Designing a nanobody against an ArnR1-like winged helix-turn-helix protein

The target is an ArnR1-like winged helix-turn-helix domain-containing protein from Nitrososphaeria.

Target sequence: MAAVIRSQRSESKVKAKGYRTHYDCVYDALLYLKNQPIPLTKYRISTNKHTLTSLLSNQFIKPVTNKNLILNSEYTDVPHYTISPKGIEYIKRYESLKQLFTD

Starting nanobody, numbered sequentially along the chain: QVQLVEYGGGSVQAGGYLRLSCVASGSSISNYIMGWYRQAPGKERELVASIGILGVAKYADSVKGRFTISRDNAKNTVYLQMNSLKPEDTAVYYCAAWGPLDADFAYWGQGTQVTVSS

This is the structural model for those sequences.
């Protein structure tokens, strides 16, 4: 209920002024990461500190230890991330909620 | 369960080109991240190119601008077009498919030899 209320309020603000809400930024970062053919370091997923904190603390992204997925082996000692099952669920619920405003 | 078979390897002179194919069976590749890897004698296997579910591609710096990965989900096939080949591209090339939610598990092909002579 609170998330739905915040989403509706944030969407209204976006329509009036063109702002991206926190929930929009999380969605953008997760969709970007989901579509990458390799795991990414955290700052390549988002440069917004609040978005990164939310992605990590809510476990929307997960670390990957498999070196075979990392290009140019000079970055193997830095954590790389891919989308988690919870992150996939966030995308689905976000898109489902947005659909209510377009049909 | 995905089975992968690579085709198109062979010998070529430096400056030449080859096109590798990776034909998948058992399941559709449409939900897999696909990659080409290579292993030269005495070296570790390295990721050469990777292509995501929606067609976004990434390349190792050593092949960027010379190699192109592509996928054709209707034919269940992934390609690697290799242009301007160099002797250092000599290796066994492997195709791999990575599960959409399990980046720690992959299906591997048996590999195909590419030899580039000076």
């Amino acid at each position: 209920m609170a998330a739905v209320i915040r989403s509706q309020r944030s969407e209204s603000k976006v329509k009036a002024k063109g702002y991206r809400t926190h929930y929009d930024c999380v969605y953008d970062a997760l969709l970007y990461l989901k579509n990458q053919p390799i795991p990414l370091t955290k700052y390549r997923i988002s440069t917004n500190k609040h978005t990164l904190t939310s992605l990590l603390s809510n476990q929307f992204i997960k670390p990957v230890t498999n070196k075979n997925l990392i290009l140019n082996s000079e970055y193997t000692d830095v954590p790389h991330y891919t989308i988690s099952p919870k992150g996939i669920e966030y995308i689905k619920r976000y898109e489902s909620l947005k659909q209510l405003f377009t049909d | 369960q995905v089975q992968l078979v690579e085709y198109g390897g062979g010998s070529v002179q430096a400056g030449g080109y080859l096109r590798l194919s990776c034909v998948a069976s058992g399941s559709s590749i449409s939900n897999y991240i696909m990659g080409w890897y290579r292993q030269a004698p005495g070296k570790e296997r390295e990721l050469v190119a990777s292509i995501g579910i929606l067609g976004v591609a990434k390349y190792a710096d050593s092949v960027k601008g010379r190699f192109t990965i592509s996928r054709d989900n209707a034919k269940n096939t992934v390609y690697l077009q290799m242009n301007s080949l160099k002797p250092e591209d000599t290796a066994v090339y492997y195709c791999a498919a990575w599960g959409p939610l399990d980046a720690d598990f992959a299906y591997w092909g048996q590999g195909t030899q590419v030899t580039v002579s000076s």

All structures and binding effects described here are computed, and none has been measured.

The first design puts serine in place of the binder's Trp98, a CDR3 residue that lies against Asn66, Asn68 and Leu69 in a target loop. Put simply, the swap is predicted to make the binder stick less tightly than the starting nanobody, which remains the reference. No reliable pose emerges. Serine is probably too small to cover the surface that the broad indole ring occupied.

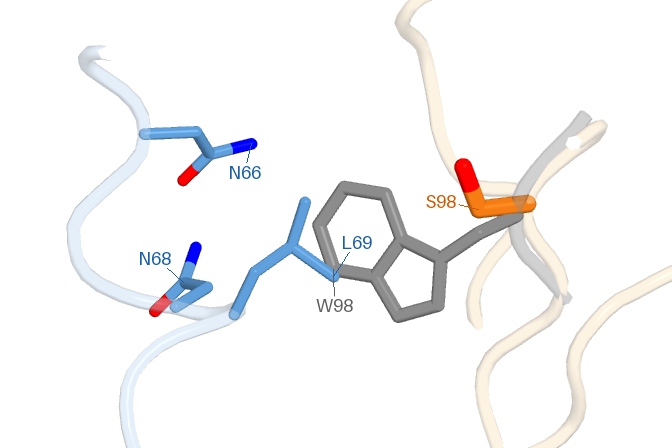
Serine in place of Trp98, superposed near target Asn66, Asn68 and Leu69, with the old side chain gray, the new one orange and target residues blue. In every panel, a dashed line is a polar contact in that particular model; the text goes by what most predictions agree on, which may be fewer bonds.

The next design has arginine in place of Ser50 and threonine in place of Ile51, both in CDR2. Ser50 rests on target Pro37 and hydrogen bonds to its backbone, while Ile51 only grazes it. Versus the reference, this variant is probably the weaker binder, and it is set aside. Its position on the target is uncertain. A long, charged arginine may crowd the proline, although the threonine could also contribute.

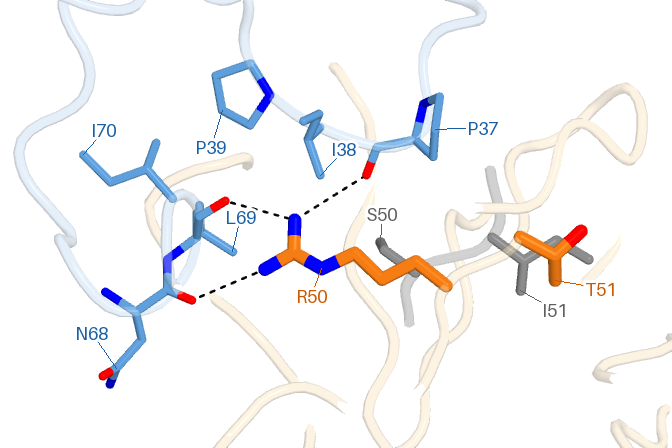
Arginine in place of Ser50 and threonine in place of Ile51, near target Pro37, Ile38 and Leu69.

Isoleucine in place of Val56 is then combined with valine in place of Pro100. In CDR2, Val56 touches target Pro37; in CDR3, Pro100 has no lasting target contact. This variant is predicted to be a much stronger binder and becomes the reference. Ile56 reaches target Asn35 as well as Pro37, and Val100 brushes target Lys34 and Ile83. The extra carbon at 56 may improve packing, and removing proline may let CDR3 settle differently, but their shares cannot be separated.

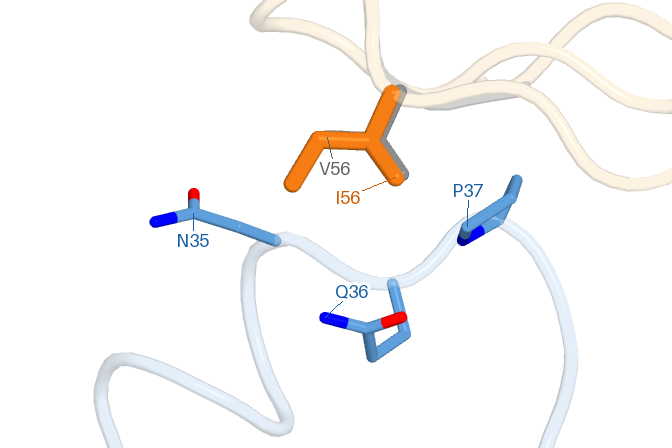
Isoleucine in place of Val56, near target Asn35, Gln36 and Pro37.

Another design has phenylalanine in place of Ser50 and asparagine in place of Asp104. Ser50 still bonds to the backbone of target Pro37, and Asp104, in CDR3, hydrogen bonds to target Thr65 and the backbone of Asn66. With these swaps, the binder is expected to bind far worse, so the reference stands. No convincing complex forms. The ring may be too bulky beside the proline, and neutral asparagine may accept hydrogen bonds less well than aspartate.

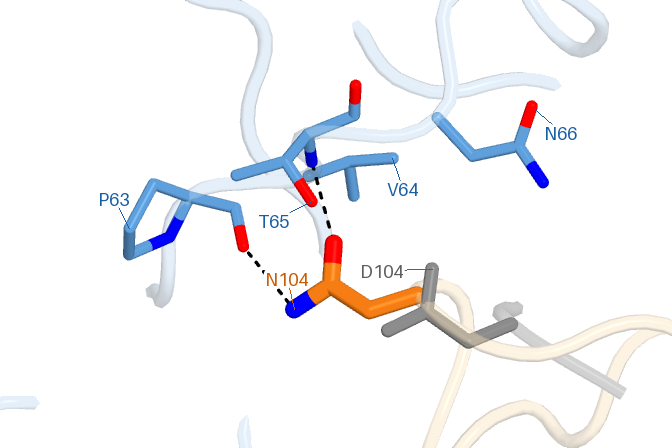
Asparagine in place of Asp104, near target Val64, Thr65 and Asn66.

Tyrosine in place of Ser50, the neighbor of target Pro37, comes next, with isoleucine in place of Leu54, a CDR2 residue lying against target Asn35. The pair is predicted to be strongly affinity-reducing and is dropped. The binder cannot be placed with confidence. Tyrosine keeps a hydroxyl but carries it much farther out than serine does, a plausible misfit, though the altered branching at 54 may matter too.

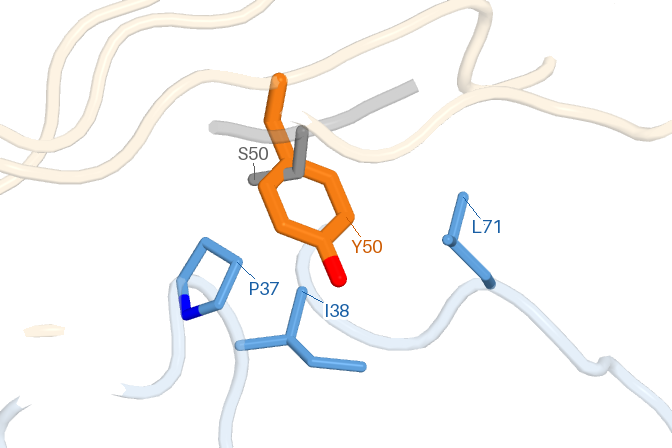
Tyrosine in place of Ser50, near target Pro37, Ile38 and Leu71.

The following design puts aspartate in place of Tyr59 and tyrosine in place of Asp104. Tyr59, in CDR2, only skims target Leu71, whereas Asp104 bonds to target Thr65 and Asn66. In short, the modelled binder sticks far less tightly, and neither swap is kept. Its pose is unresolved. Tyrosine is unlikely to reproduce the short polar reach of Asp104, and losing the ring at 59 may disturb the nanobody itself.

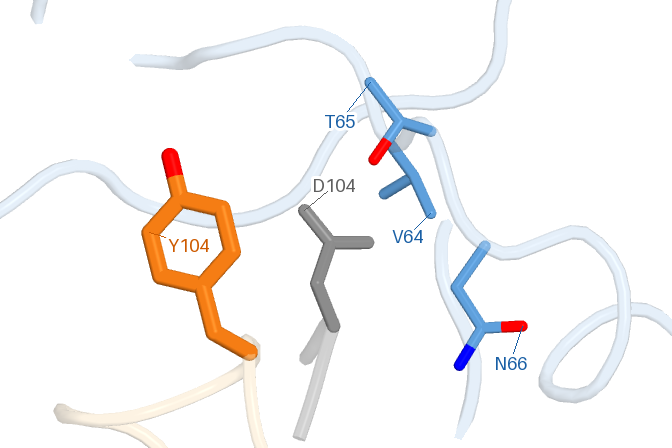
Tyrosine in place of Asp104, superposed near target Val64, Thr65 and Asn66.

Glycine in place of Ser50 is paired with proline in place of Val100, restoring the original residue there. Ser50 sits against target Pro37, and Val100 lightly touches target Lys34 and Ile83. Versus the reference, this is probably a much weaker binder, and it is discarded. No dependable pose appears. Glycine removes the side chain that met the target, while proline may undo a useful CDR3 shape, so neither explanation is isolated.

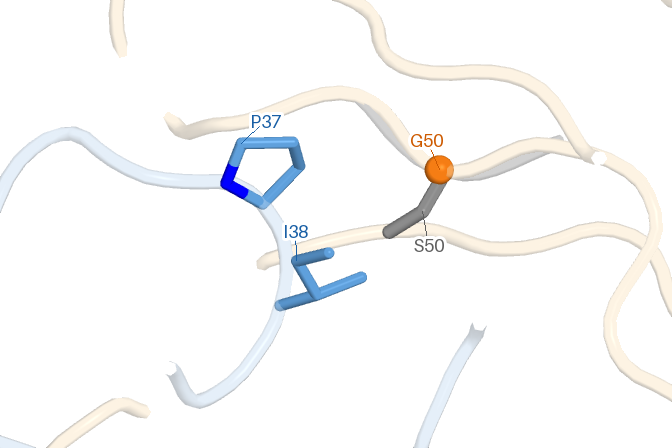
Glycine in place of Ser50, near target Pro37 and Ile38.

A single swap follows, tyrosine in place of Lys58. This CDR2 lysine lies along target Pro37 and Ile38, close to the like charge of target Arg44. The variant is predicted to be a weaker binder than the reference, so lysine stays. The nanobody adopts a different pose, with Tyr58 against target Lys62. Removing a repulsion looks attractive, but the slender, flexible lysine apparently suits the original site better than a rigid ring.

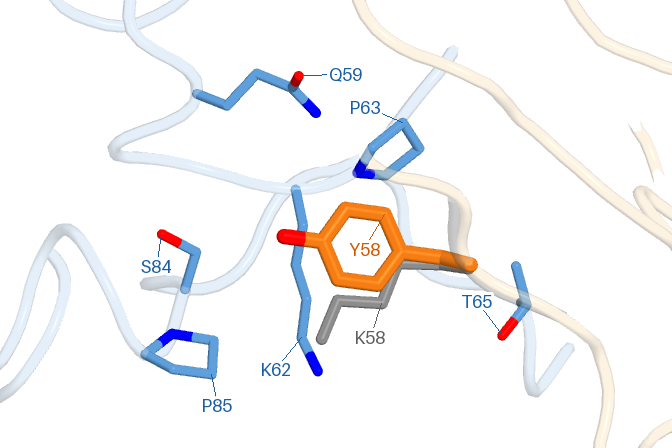
Tyrosine in place of Lys58, with the two binders superposed near target Gln59, Lys62 and Pro63.

The next design has methionine in place of both Tyr59 and Trp98. Tyr59 has only a glancing contact with target Leu71, and Trp98 now rests on target Leu69. With both swaps made, binding is expected to be far worse, and the reference is unchanged. No trustworthy arrangement is found. Together with the serine result at 98, this suggests a need for the large, flat indole, though position 59 may share the blame.

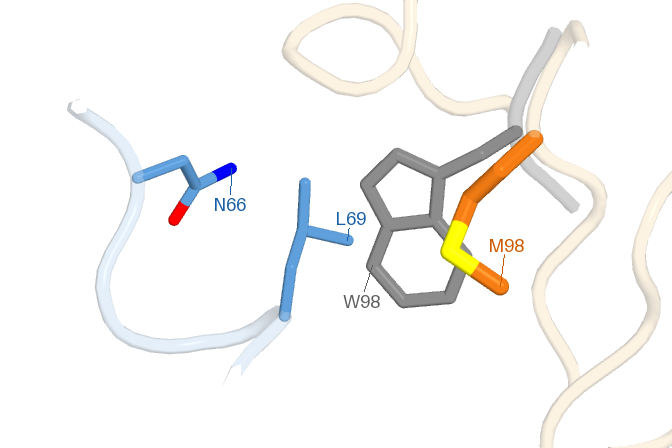
Methionine in place of Trp98, near target Asn66 and Leu69.

Phenylalanine in place of Ile51 is tested alone, at a position that scarcely meets target Pro37. The swap is predicted to be strongly affinity-reducing and is not retained. The docking becomes uncertain, which so faint a contact does not explain. In nanobodies this side chain usually points inward, so a larger one may distort CDR2.

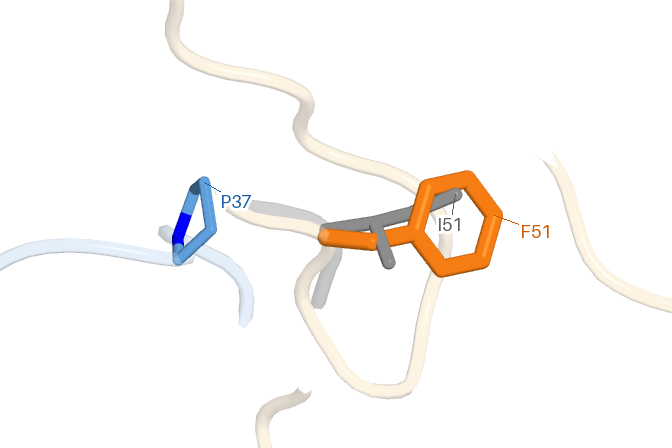
Phenylalanine in place of Ile51, superposed near target Pro37.

Arginine in place of Ile51 then accompanies lysine in place of Leu101. Ile51 is marginal to target Pro37, but Leu101, in CDR3, nestles against target Pro85 and Ile88 and makes a backbone hydrogen bond to target Lys62. Put simply, the binder is predicted to stick much less tightly, and both swaps are abandoned. There is no well-defined pose. Each swap puts a charge where a hydrophobic residue sat, and burying either could be costly.

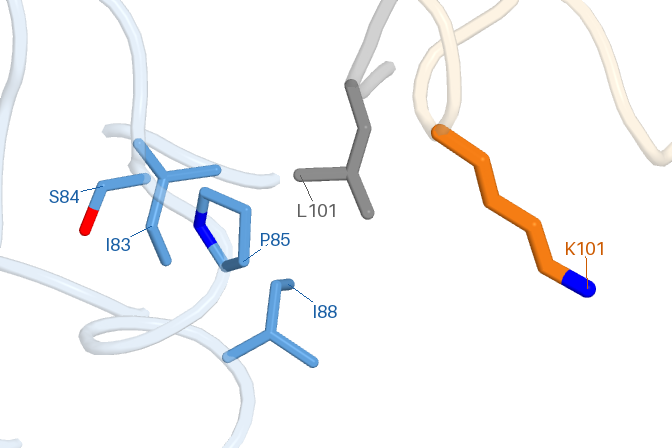
Lysine in place of Leu101, superposed near target Ile83, Ser84, Pro85 and Ile88.

Two CDR2 swaps come next, serine in place of Leu54 and threonine in place of Ala57. Leu54 leans on target Asn35, and Ala57 just reaches target Pro37. Against the reference, the variant is probably the weaker binder, so it is passed over. The new residues keep those contacts. Binder Lys58, however, leaves target Pro37 for Leu71 and a salt bridge with Glu74, and binder Ala103 loses its backbone hydrogen bond to target Asn66. The salt bridge apparently fails to repay these losses.

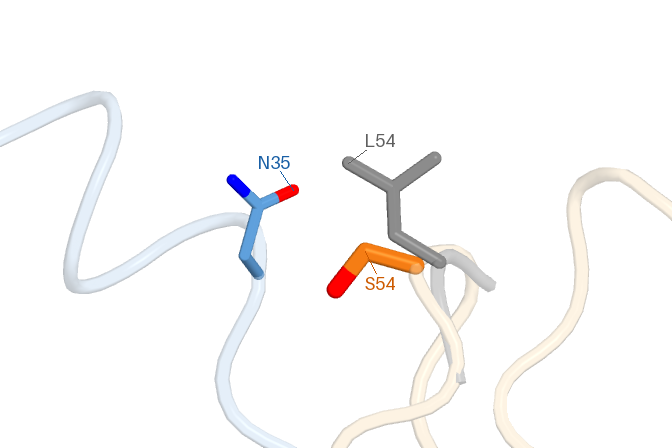
Serine in place of Leu54, near target Asn35.

Another design has asparagine in place of Ile56 and glutamine in place of Leu101. Ile56 covers target Asn35 and Pro37, while Leu101 meets target Pro85 and Ile88. This variant is predicted to be a much weaker binder than the reference and goes no further. It finds no clear seat on the target. Polar amides are probably poor substitutes on these largely nonpolar surfaces, even without a charge.

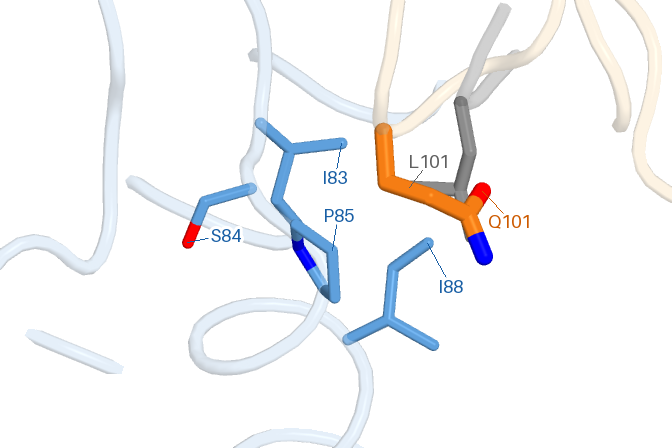
Glutamine in place of Leu101, near target Ile83, Ser84, Pro85 and Ile88.

Arginine in place of Ile33, in CDR1, is combined with aspartate in place of Ser50. Both original residues touch target Pro37. If these swaps are made, the binder is expected to bind far worse, so the reference holds. The complex is poorly defined. Charged groups beside the proline ring may give up water without finding good partners.

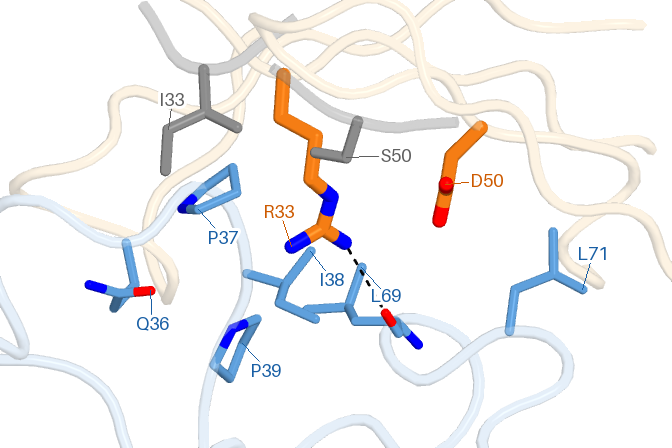
Arginine in place of Ile33 and aspartate in place of Ser50, near target Gln36, Pro37 and Ile38.

The same two neighbors of target Pro37 change again, with leucine in place of Ile33 and glycine in place of Ser50. The computed effect is strongly affinity-reducing, and the pair is rejected. No credible pose results. Both designs containing Gly50 fare badly, suggesting that too little side chain is also a problem here, although each includes a second swap.

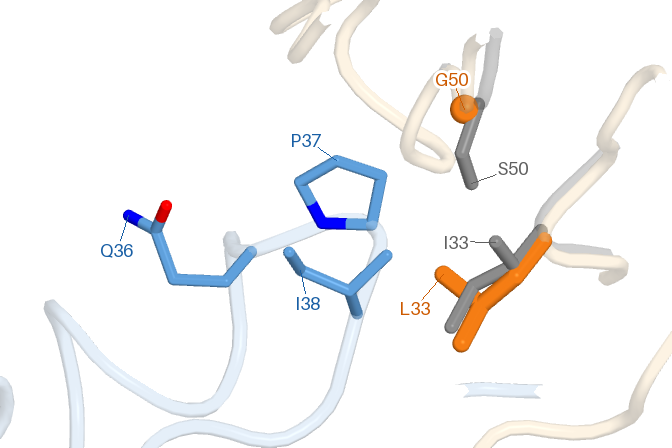
Leucine in place of Ile33 and glycine in place of Ser50, near target Gln36, Pro37 and Ile38.

The following design puts serine in place of Tyr59, at the fringe of target Leu71, and lysine in place of Leu101, beside target Pro85 and Ile88. In plain terms, the binder is predicted to stick far less tightly, and the reference is kept. Its placement is again unreliable. Lys101 has now fared poorly with different companions, consistent with a nonpolar site, but the loss of Tyr59 may also count.

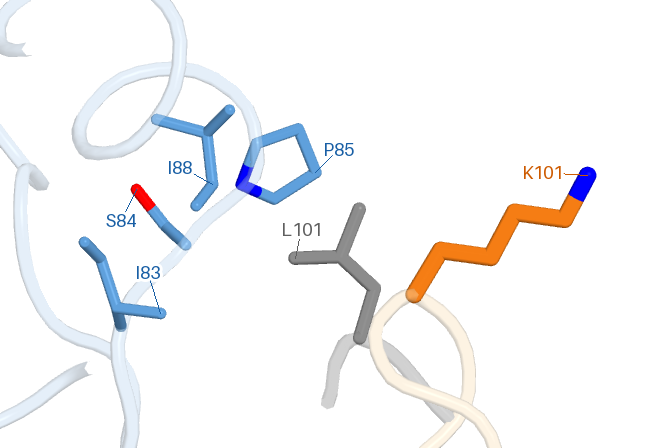
Lysine in place of Leu101, superposed near target Ile83, Ser84, Pro85 and Ile88.

Asparagine in place of Ile33 is tried alone, changing a side chain that rests on target Pro37. Versus the reference, this variant is probably the stronger binder, and it becomes the new reference. Asn33 still touches the proline. In the framework, binder Leu47 gains contact with target Leu69, and binder Asp61 touches and hydrogen bonds to target Asn72, while Ser50 loses its bond to the Pro37 backbone. The compact, neutral amide may let the nanobody settle more favorably across the site.

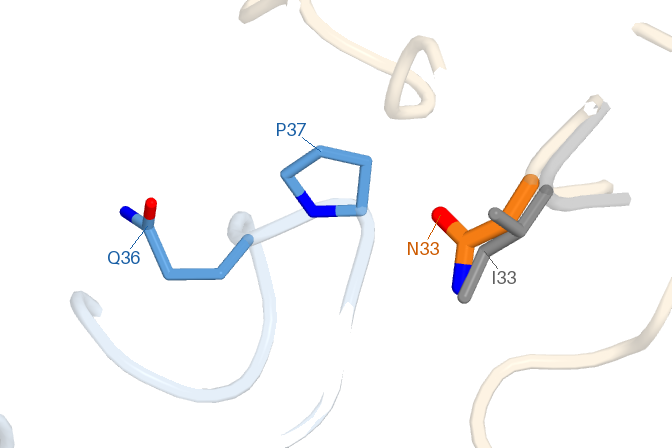
Asparagine in place of Ile33, near target Gln36 and Pro37.

Next comes leucine in place of Ile51, which still has minimal contact with target Pro37. The variant is predicted to be a weaker binder than the reference, so isoleucine remains. Leu51 is equally peripheral. Binder Lys58 and Trp98 gain hydrogen bonds to target Gln36 and the Pro37 backbone, respectively, but Leu47 parts from target Leu69 and Asp61 loses its bonds to target Asn72. The effect seems indirect, as though side-chain shape at 51 sets how the binding face sits.

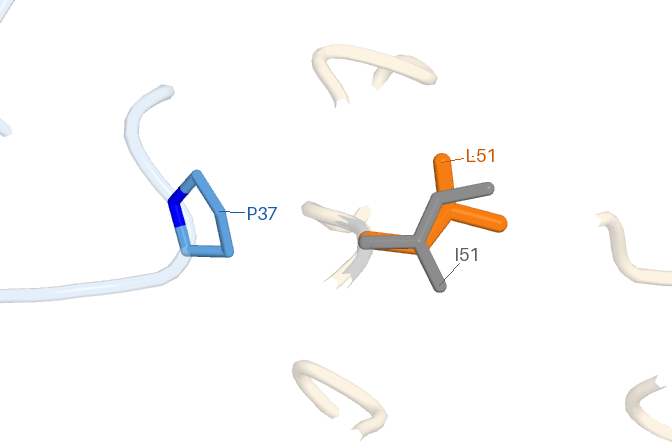
Leucine in place of Ile51, near target Pro37.

Serine in place of Gly52 is then paired with leucine in place of Ala106. Gly52, in CDR2, hardly touches target Asn35 and Pro37, and Ala106, in CDR3, makes no consistent target contact. With these swaps, the binder is expected to bind better, and both are carried forward. Ser52 hydrogen bonds to the backbone of target Asn35 and lies against Gln36 and Pro37, while Leu106 reaches target Leu69. Binder Trp98 bonds to the Pro37 backbone, and Trp108 meets target Asn68. Leu47 loses Leu69, Ile56 loses Pro37, and Asp61 gives up a hydrogen bond to Asn72. Both new side chains plausibly fill unused space, though neither is tested alone.

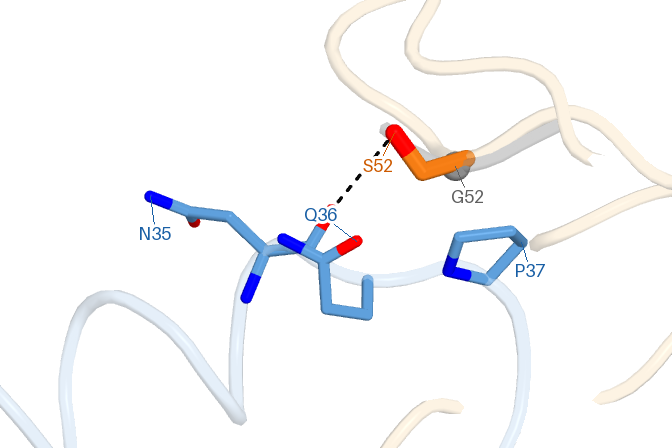
Serine in place of Gly52, near target Asn35, Gln36 and Pro37.

This design is the best overall, with a confidently modelled interface and far better predicted binding than the start. It carries Asn33, Ser52, Ile56, Val100 and Leu106.

Final sequence: QVQLVEYGGGSVQAGGYLRLSCVASGSSISNYNMGWYRQAPGKERELVASISILGIAKYADSVKGRFTISRDNAKNTVYLQMNSLKPEDTAVYYCAAWGVLDADFLYWGQGTQVTVSS

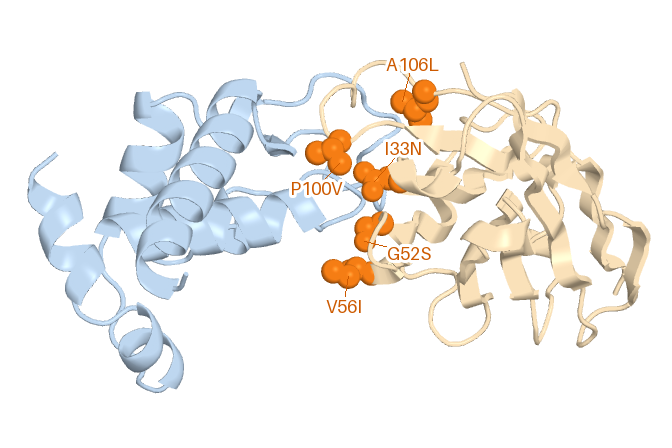
The whole final complex, with the target pale blue, the binder pale orange and side chains that differ from the start as orange spheres.

The predictions favor a binder that surrounds the target loop from Asn35 to Ile38. Small, neutral, polar residues suit binder positions 33, 50 and 52: all touch target Pro37, and in the final model Asn33 and Ser52 bond to the loop's backbone. Leu54 and Ile56 supply aliphatic packing against target Asn35, and Lys58 lies along Pro37 and Ile38.

The target loop from Asn66 to Asn72 is best served by large side chains and backbone hydrogen bonds. Binder Trp98 and Leu106 cover target Leu69, Tyr37 and Trp108 meet Asn68, and Leu47 meets Leu71, while the backbones of binder Ala103 and Asp61 bond to target Asn66 and Asn72. The patch formed by target Ile83, Ser84, Pro85 and Ile88 appears to want a hydrophobic residue such as the binder's Leu101.

Single swaps argue against serine at binder position 98, tyrosine at 58, and leucine or phenylalanine at 51. Less directly, paired swaps caution against bulk, charge or glycine at 50, polar side chains at 101, and replacing Tyr59 or Asp104. The predictions favor preserving these residues while adding modest side chains where the binder only just reaches the target.